Reading a minibinder interface on a DUF4351 protein

The surface in question is a largely helical stretch of a DUF4351 domain-containing protein from a Polyangiaceae bacterium. One part is rich in arginines, and another mixes small alanines with polar side chains. A 93-residue minibinder covers it with beta strands, loops and the end of a helix. Nothing here is measured: every structure and every effect on binding comes from a prediction model.

Target sequence: MNTQEIMDRFQREAELRGERRGELRGELRGELRGRRNTILHLLRRKFGELPPNIAARIQAANADMLEKLEDKLLFASSLDEVFAP

Starting binder: SDEVKKVAALIKKMAEKAADEDGGKSAKVKVNGFDITLYVNLNDDDKLVVGVEPKDKNAKVDVVRKDGVITITIKDKDGKEVEIIVKQDDLPS

The predicted pose of the binder on its target:
């Protein structure tokens, strides 16, 4: 294996690692987006039109916040309860 | 004011990080005497999303998006208010 072949192999391996990391990042982003959209949909069905600030807070929720919202979603009787500690 | 401009710049920086790091970003800031938590992301159309949680639960927050501009108004019971304006497309270079 000559120097050019060694360099080509390293480049291909780096490209494959970058591609795999990009796929995992896309899957996480898609999961979070899906969870935000589902929560928005269910809250709109339960409480009607959401105030724009409330909708924005849900659209910007990270994974930890999404978990809290999901835990509250079924039994909350008001939007205030959804965002309660 | 300088505090409002700094918060607008922070919101844009948070949006850049949200695009890079796969999730919404939050930060606690003080602006014109209001302690708030910012929640920032990009939506499905890659447009800026900003939510605000004031520490004072009696404060009123209004968020309006029109023509690529987000206007955030925070007002307490004493009539103190602040207005934060963020333009997604207003990035001079």
């Amino acid at each position: 294996m000559n120097t050019q072949e060694i360099m080509d192999r390293f480049q291909r391996e780096a490209e494959l690692r970058g591609e795999r990391r990009g796929e995992l990042r896309g899957e996480l982003r898609g999961e979070l987006r899906g969870r935000r959209n589902t929560i928005l949909h269910l809250l709109r069905r339960k409480f009607g039109e959401l105030p724009p600030n409330i909708a924005a807070r849900i659209q910007a929720a990270n994974a930890d916040m999404l978990e809290k919202l999901e835990d509250k979603l079924l039994f909350a009787s008001s939007l205030d309860e959804v965002f309660a500690p | 004011s300088d505090e409002v401009k700094k918060v607008a710049a922070l919101i844009k920086k948070m949006a850049e990080k949200a695009a890079d790091e796969d999730g919404g970003k939050s930060a606690k800031v003080k602006v014109n005497g209001f302690d708030i938590t910012l929640y920032v992301n990009l939506n499905d159309d890659d447009k800026l999303v900003v939510g605000v949680e004031p520490k004072d639960k009696n404060a009123k927050v209004d968020v309006v998006r029109k023509d690529g501009v987000i206007t955030i108004t925070i007002k307490d019971k004493d009539g103190k208010e602040v207005e934060i304006i963020v333009k997604q497309d207003d990035l001079p270079s």

Each design is made from, and compared with, the best one so far, called the template. Mutations are always in the binder.

Problem 1. After the Val63Leu mutation, does predicted binding go down?

Solution. No, it goes up. On the binder's fourth strand, Val63 rests against target Asn53. Leucine, one carbon longer, keeps that contact and also reaches target Pro52, whose nonpolar ring plausibly suits it. This design becomes the template.

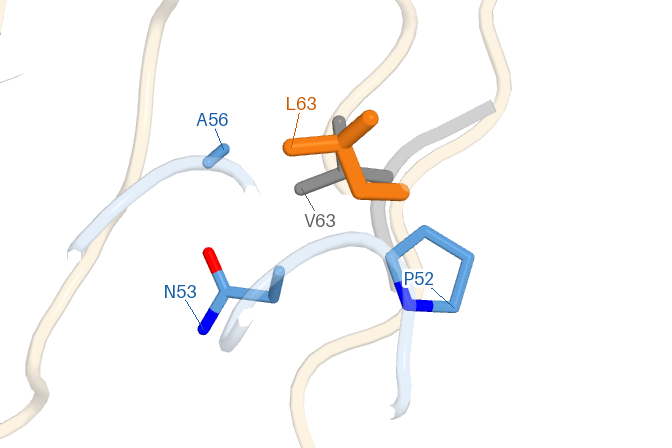
Val63Leu beside target Pro52, Asn53 and Ala56, with the old side chain gray, the new one orange and target residues blue. Throughout, dashed lines are the polar contacts of just the one model drawn; the text counts only contacts that most of the models share.

Problem 2. Rate Gly24Pro+Glu53Gln+Asp78Asn: helps, hurts or neutral?

Solution. Neutral, by prediction, so the template stays. Binder loop residue Gly24 only grazes target Arg36, Ala60, Ala61 and Asn62, whereas proline settles against them. On the third strand, Gln53 still lies against target Arg57 but replaces the salt bridge with a hydrogen bond. Position 78 is off the interface, and binder Asp20 loses its backbone hydrogen bond to target Arg25. Gains and losses may cancel.

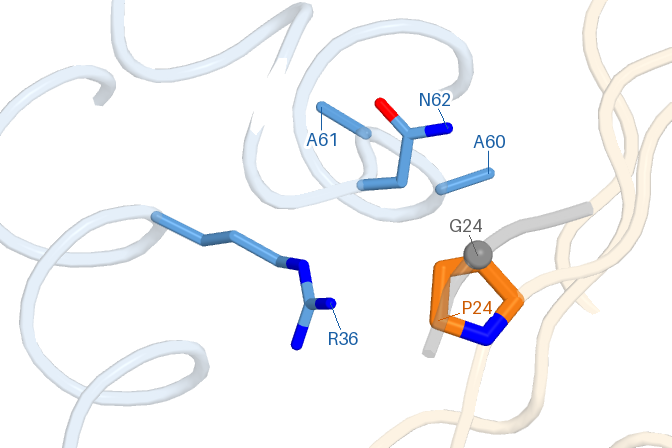
Gly24Pro with target Arg36, Ala60, Ala61 and Asn62.

Problem 3. Does Gly24Pro+Asn32Asp+Ile72Val do anything to predicted binding?

Solution. Not really, and the template is unchanged. Pro24 makes the same closer contacts, while positions 32 and 72 have no lasting contact with the target. Binder Asp22 shifts its packing from target Arg25 to Arg29, binder Tyr39 leaves target Arg57, and the Asp20 hydrogen bond goes again. Added contact at one spot need not improve the whole.

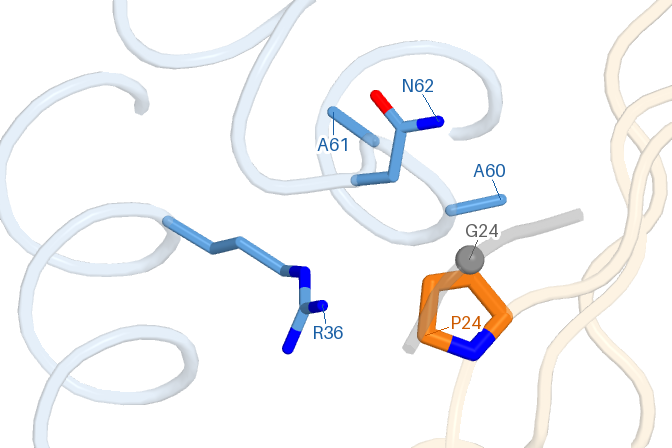
Gly24Pro in this design, near target Arg36, Ala60, Ala61 and Asn62.

Problem 4. Relative to the template, would Val40Arg+Val49Ile+Glu53Tyr be expected to raise or lower binding?

Solution. Lower it, by a wide margin. The model cannot place this binder reliably, so its new contacts are unknown. In the template's strands, Val40 brushes target Ala60, Val49 sits against target Ala56 and Gln59, and Glu53 pairs with target Arg57. All the replacements are larger and could crowd the sheet, but none can be blamed individually.

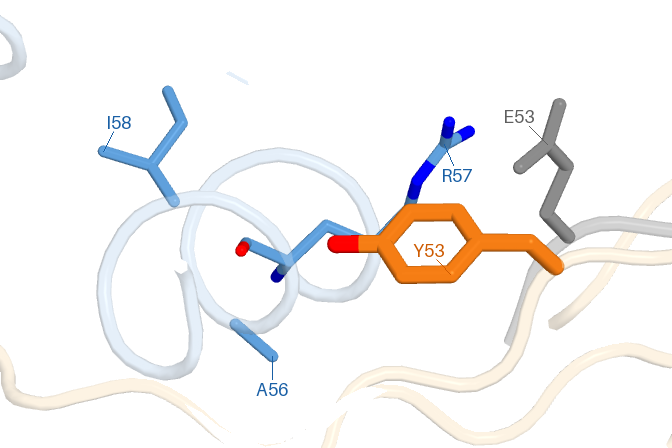
Glu53Tyr laid onto the template's pose, with target Ala56, Arg57 and Ile58.

Problem 5. Tag the Tyr39Phe design's predicted binding: better, worse or tie.

Solution. Tie, so the template keeps tyrosine. Either ring, on the binder's second strand, lies against target Arg57. Aromatic rings are common partners for arginine, and the hydroxyl appears dispensable here.

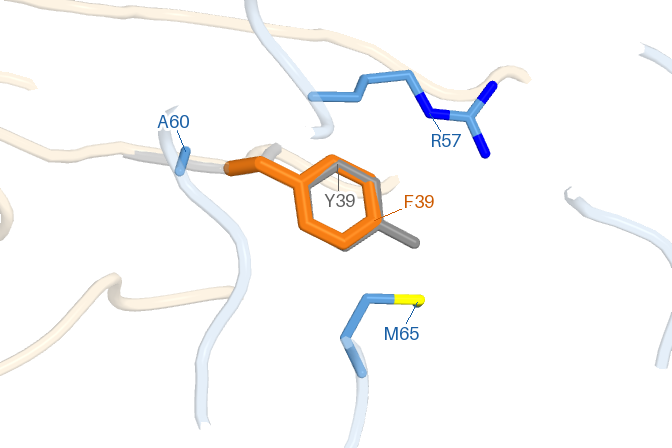
Tyr39Phe with target Arg57, Ala60 and Met65.

Problem 6. Does predicted binding fall after the Asp78Asn mutation?

Solution. No, it stays level, and the mutation is not kept. This binder loop position makes no persistent target contact with either side chain, which probably explains why losing its charge matters so little.

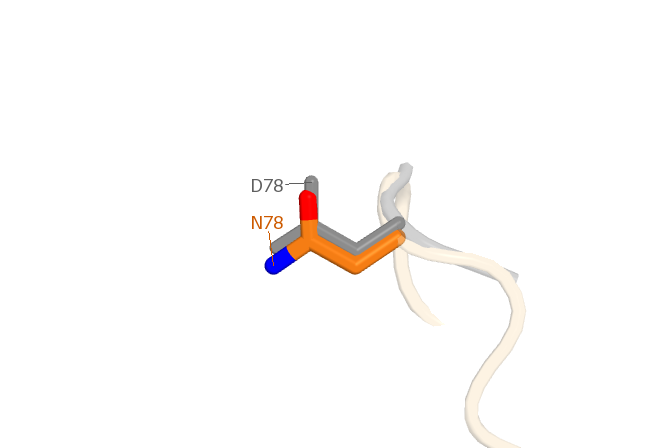
Asp78Asn, with no target residue near enough to draw.

Problem 7. Is Asp22Trp predicted to help, hurt or be neutral?

Solution. It hurts. Binder Asp22, in the loop after the first helix, rests against target Arg25 and forms salt bridges with Arg25 and Arg29. Tryptophan touches Arg25 and Leu28 but cannot pair with a charge. Its greater surface apparently fails to repay that loss.

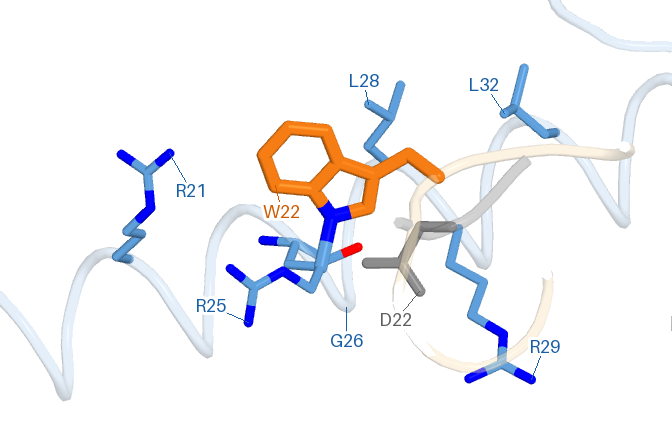
Asp22Trp among target Arg21, Arg25, Gly26, Leu28, Arg29 and Leu32.

Problem 8. Does Asp20Glu+Val52Ala+Glu53Val have any effect on predicted binding?

Solution. Yes, it weakens it greatly, leaving no trustworthy pose. In the template, binder Asp20 and Val52 make backbone hydrogen bonds to target Arg25 and Asn53, respectively. A side-chain swap need not break such bonds, but alanine favors a strand less than valine does. Val53 also gives up the charge facing target Arg57. Their separate effects are unknown.

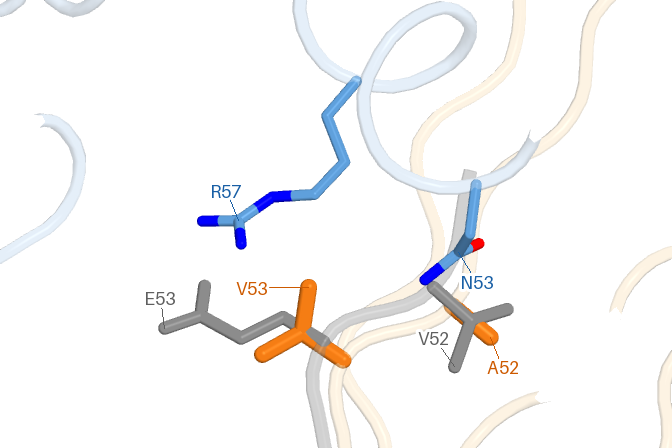
Val52Ala+Glu53Val with target Asn53 and Arg57.

Problem 9. Would Gly23Ala+Lys25Ile+Tyr39His+Asp89Glu be expected to raise or lower binding?

Solution. Lower it, most likely. In the binder's loop, Ala23 keeps a faint contact with target Arg36 but not Leu32, and Ile25 skims target Phe10 as well as Ala60. His39 only brushes target Arg57 and Ala60, where tyrosine sat firmly against Arg57. Position 89 stays clear of the target, and binder Asp22 gains packing with target Arg29. The smaller, more polar ring is one possible cause among several.

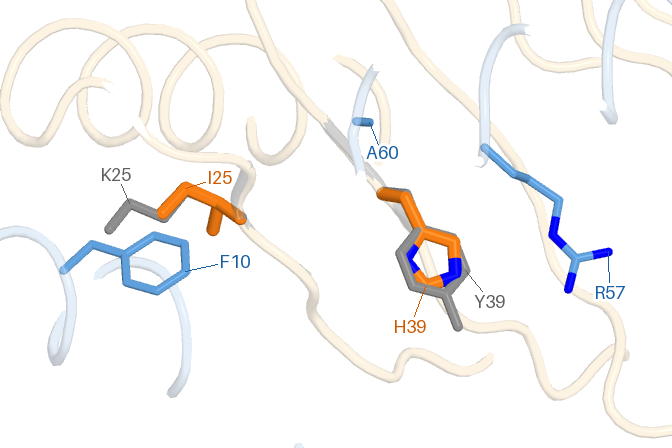
Tyr39His+Lys25Ile, with the old binder laid onto the new pose, near target Phe10, Arg57 and Ala60.

Problem 10. Is Gly23Ala+Gly24Pro+Leu63Val predicted to be better, worse or a tie?

Solution. Worse, by a lot. Binder positions 23 and 24 lose even their light contacts, and Val63 loses target Pro52 and hardly reaches Asn53. Binder Asp20 and Asp22 lose their hydrogen bond and packing, respectively, with target Arg25, and the Asp22 salt bridge to target Arg29 breaks. New contacts from binder Glu21, Tyr39 and Asn43 do not compensate. Besides undoing the leucine gain, this design replaces adjacent glycines, which may bend the loop away.

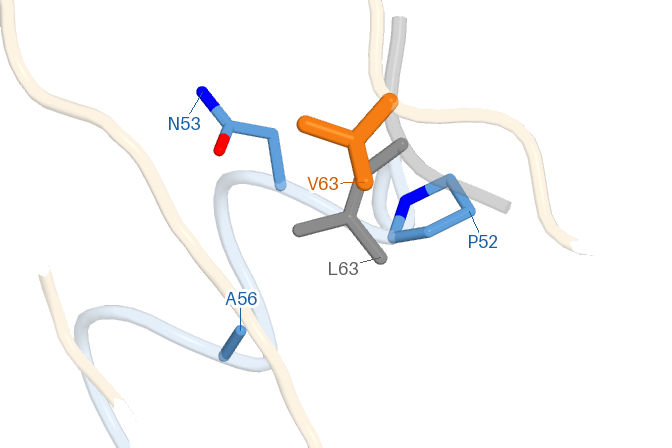
Leu63Val with target Pro52, Asn53 and Ala56.

Problem 11. After Asp20His+Asp22Gln+Val49Asn, does predicted binding go down?

Solution. Yes, steeply, and no dependable pose emerges. The binder gives up two negative charges near target Arg25 and Arg29, and puts a polar amide where valine met target Ala56 and Gln59. Either kind of change could be costly.

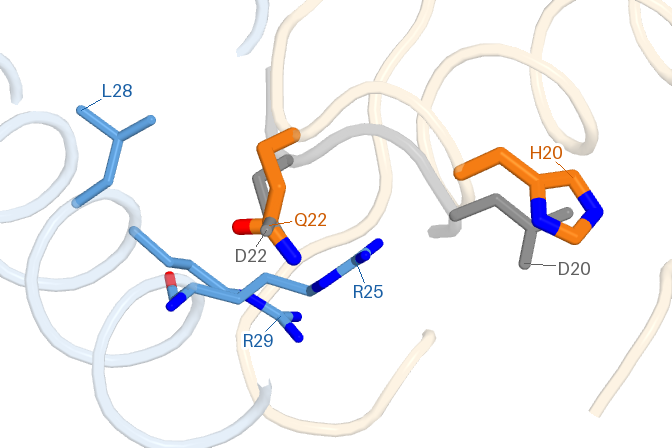
Asp20His+Asp22Gln with target Arg25, Leu28 and Arg29.

Problem 12. Rate the predicted effect of Gly24Tyr: helps, hurts or neutral?

Solution. It hurts badly. Tyrosine lies against target Ala60 and Asn62, without glycine's light contacts to Arg36 and Ala61. Binder Asp20 loses its bond to target Arg25, but that also happens in the neutral proline designs. A likelier explanation is that this loop site accommodates a compact ring better than a bulky one.

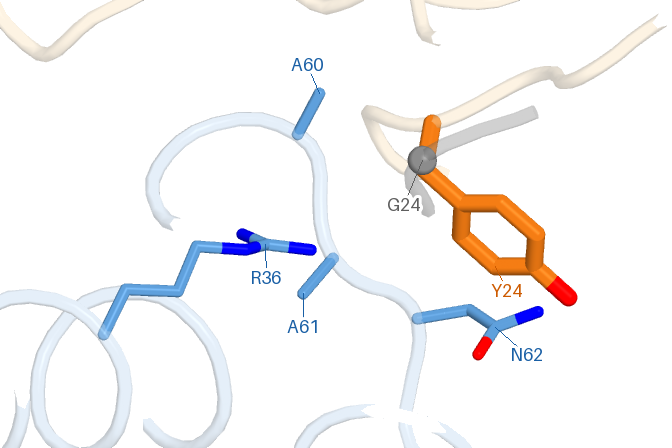
Gly24Tyr with target Arg36, Ala60, Ala61 and Asn62.

Problem 13. Does Val50Asn change predicted binding at all?

Solution. Yes, it weakens it. Both side chains make only glancing contact with target Ala56, so the contacts do not explain the result. Asparagine is a poorer strand former and may unsettle the binder's third strand.

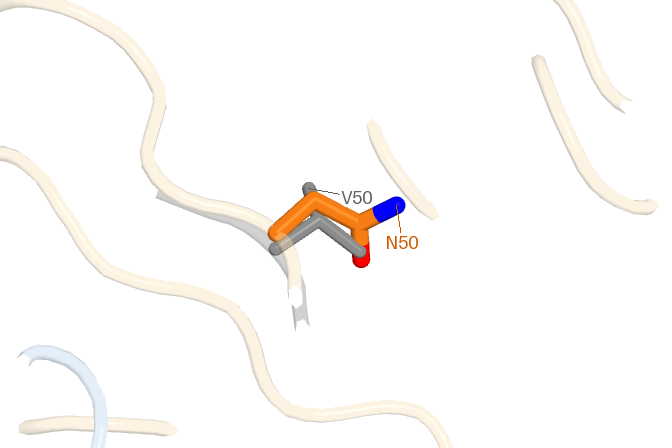
Val50Asn, with no target residue close enough to show.

Problem 14. Relative to the template, should Lys12Ile+Gly24Pro+Tyr39Phe raise or lower predicted binding?

Solution. Raise it, most likely. Pro24 again nestles against target Arg36, Ala60, Ala61 and Asn62. Phe39 only skims target Arg57 and Ala60, and position 12, in the binder's helix, stays off the interface. Binder Asp20 and Asp22 lose their hydrogen bond and packing, respectively, with target Arg25. Since Phe39 ties alone and Pro24 appears in earlier ties, no single mutation earns the credit. All three enter the template.

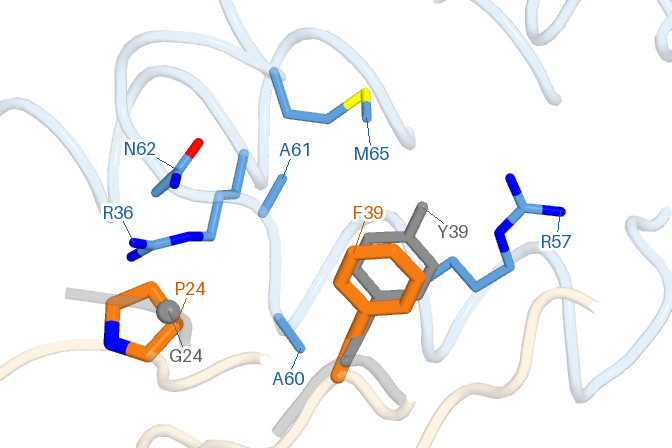
Gly24Pro+Tyr39Phe with target Arg36, Arg57, Ala60, Ala61, Asn62 and Met65.

Problem 15. Tag Phe39Leu+Asp44Leu+Val52Gln by predicted binding: better, worse or tie.

Solution. Far worse, with no reliable placement of the binder. Leucine cannot reproduce the salt bridge from binder loop residue Asp44 to target Arg33. The design also removes the aromatic ring near target Arg57 and alters the strand residue whose backbone bonds to target Asn53. Any of these could contribute.

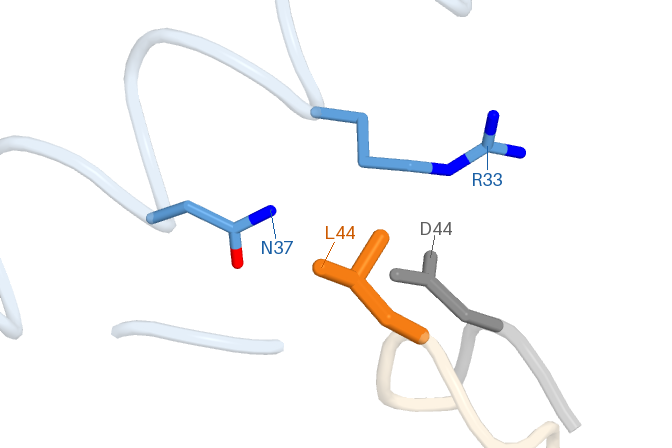
Asp44Leu laid onto the template's pose, with target Arg33 and Asn37.

Problem 16. Does predicted binding drop after Asn41Ile+Gly51Lys+Val52Thr?

Solution. Yes, sharply, and the pose becomes uncertain. Binder Asn41, on the second strand, hydrogen-bonds to the backbone of target Gln59 and touches Ala60, and isoleucine has no polar group for that bond. Lys51 puts a long, positive side chain where glycine lies close to target Asn53, Ala56 and Arg57. Thr52 is a milder change, though the effects cannot be separated.

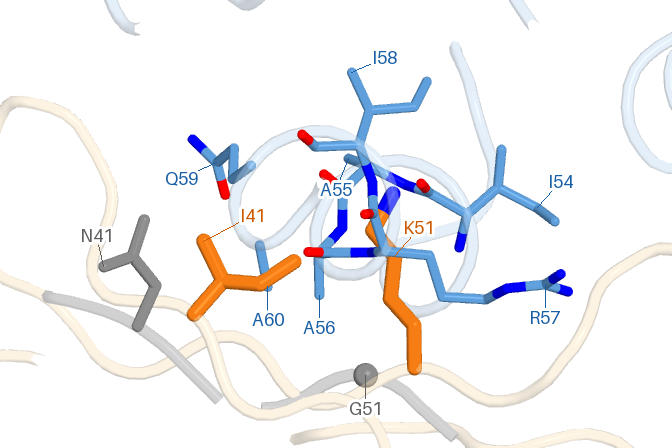
Asn41Ile+Gly51Lys laid onto the template's pose, with the target stretch from Ile54 to Ala60.

Problem 17. Is Gly23Glu+Lys25Pro+Gly51Ala+Arg65Val predicted to help, hurt or be neutral?

Solution. It helps. Position 23, out of contact in the template, now rests against target Asn62 and hydrogen-bonds to the backbone of target Ala63. The methyl of Ala51 meets target Ala56 and Arg57, which glycine only grazed. Positions 25 and 65 make no lasting contact. Binder Asp20 regains its bond to target Arg25, and Asp22 settles against target Arg25 and Leu28, although binder Glu53 lets go of target Arg57. The new contacts plausibly outweigh that loss, but the credit belongs to the set, which enters the template.

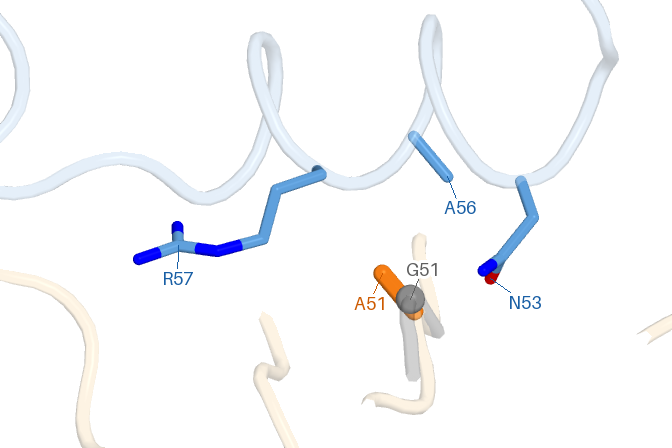
Gly51Ala with target Asn53, Ala56 and Arg57.

Problem 18. Does Asn41His do anything to predicted binding?

Solution. Yes, it weakens it severely. Histidine still touches target Ala60 but loses the hydrogen bond to the Gln59 backbone, and binder Val49 also parts from Gln59. The site seems to need the size and bonding geometry of asparagine, rather than polarity alone.

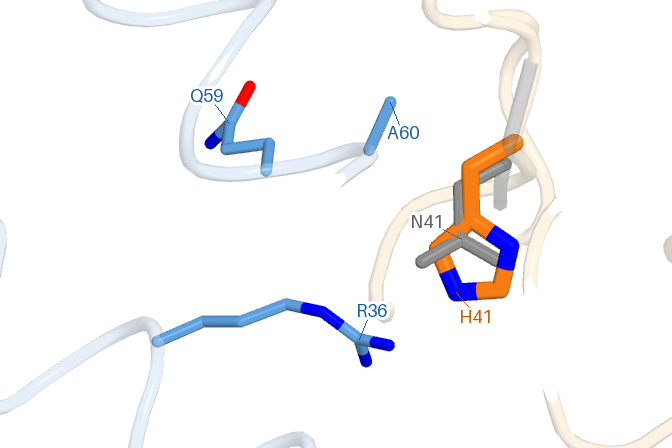
Asn41His with target Arg36, Gln59 and Ala60.

The best design is therefore that of Problem 17, carrying Lys12Ile+Gly23Glu+Gly24Pro+Lys25Pro+Tyr39Phe+Gly51Ala+Val63Leu+Arg65Val. It is predicted to bind far better than the start, and its modelled interface is confident.

Final binder: SDEVKKVAALIIKMAEKAADEDEPPSAKVKVNGFDITLFVNLNDDDKLVVAVEPKDKNAKVDLVVKDGVITITIKDKDGKEVEIIVKQDDLPS

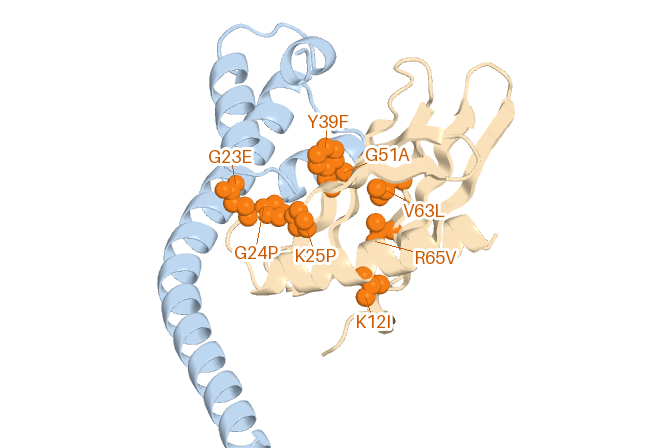
The final complex, with the target pale blue, the binder pale orange and side chains that differ from the start as orange spheres.

The predictions favor a sheet that fits closely against the target from Pro52 to Ala60. Single mutations give the clearest support for leucine at binder position 63, reaching target Pro52, and asparagine at 41, bonding to the backbone of target Gln59. They also favor valine over asparagine at 50, and accept tyrosine or phenylalanine at 39 against target Arg57. With less direct evidence, they favor Val49 and Ala51 around target Ala56, and Val52 and Val61 beside target Asn53. The salt bridge from binder Glu53 appears dispensable.

In and near the loops, the predictions favor acidic side chains facing the arginines: binder Asp22 near target Arg25, though its salt bridges are absent from the final model, and binder Asp44 and Asp46 pairing with target Arg33. Binder Glu23 and compact Pro24 cover the target from Ala60 to Ala63, with support only from combined mutations. The predictions disfavor bulky aromatics at binder positions 22 and 24, histidine at 41, and replacing several contacting residues at once with much larger or chemically different ones.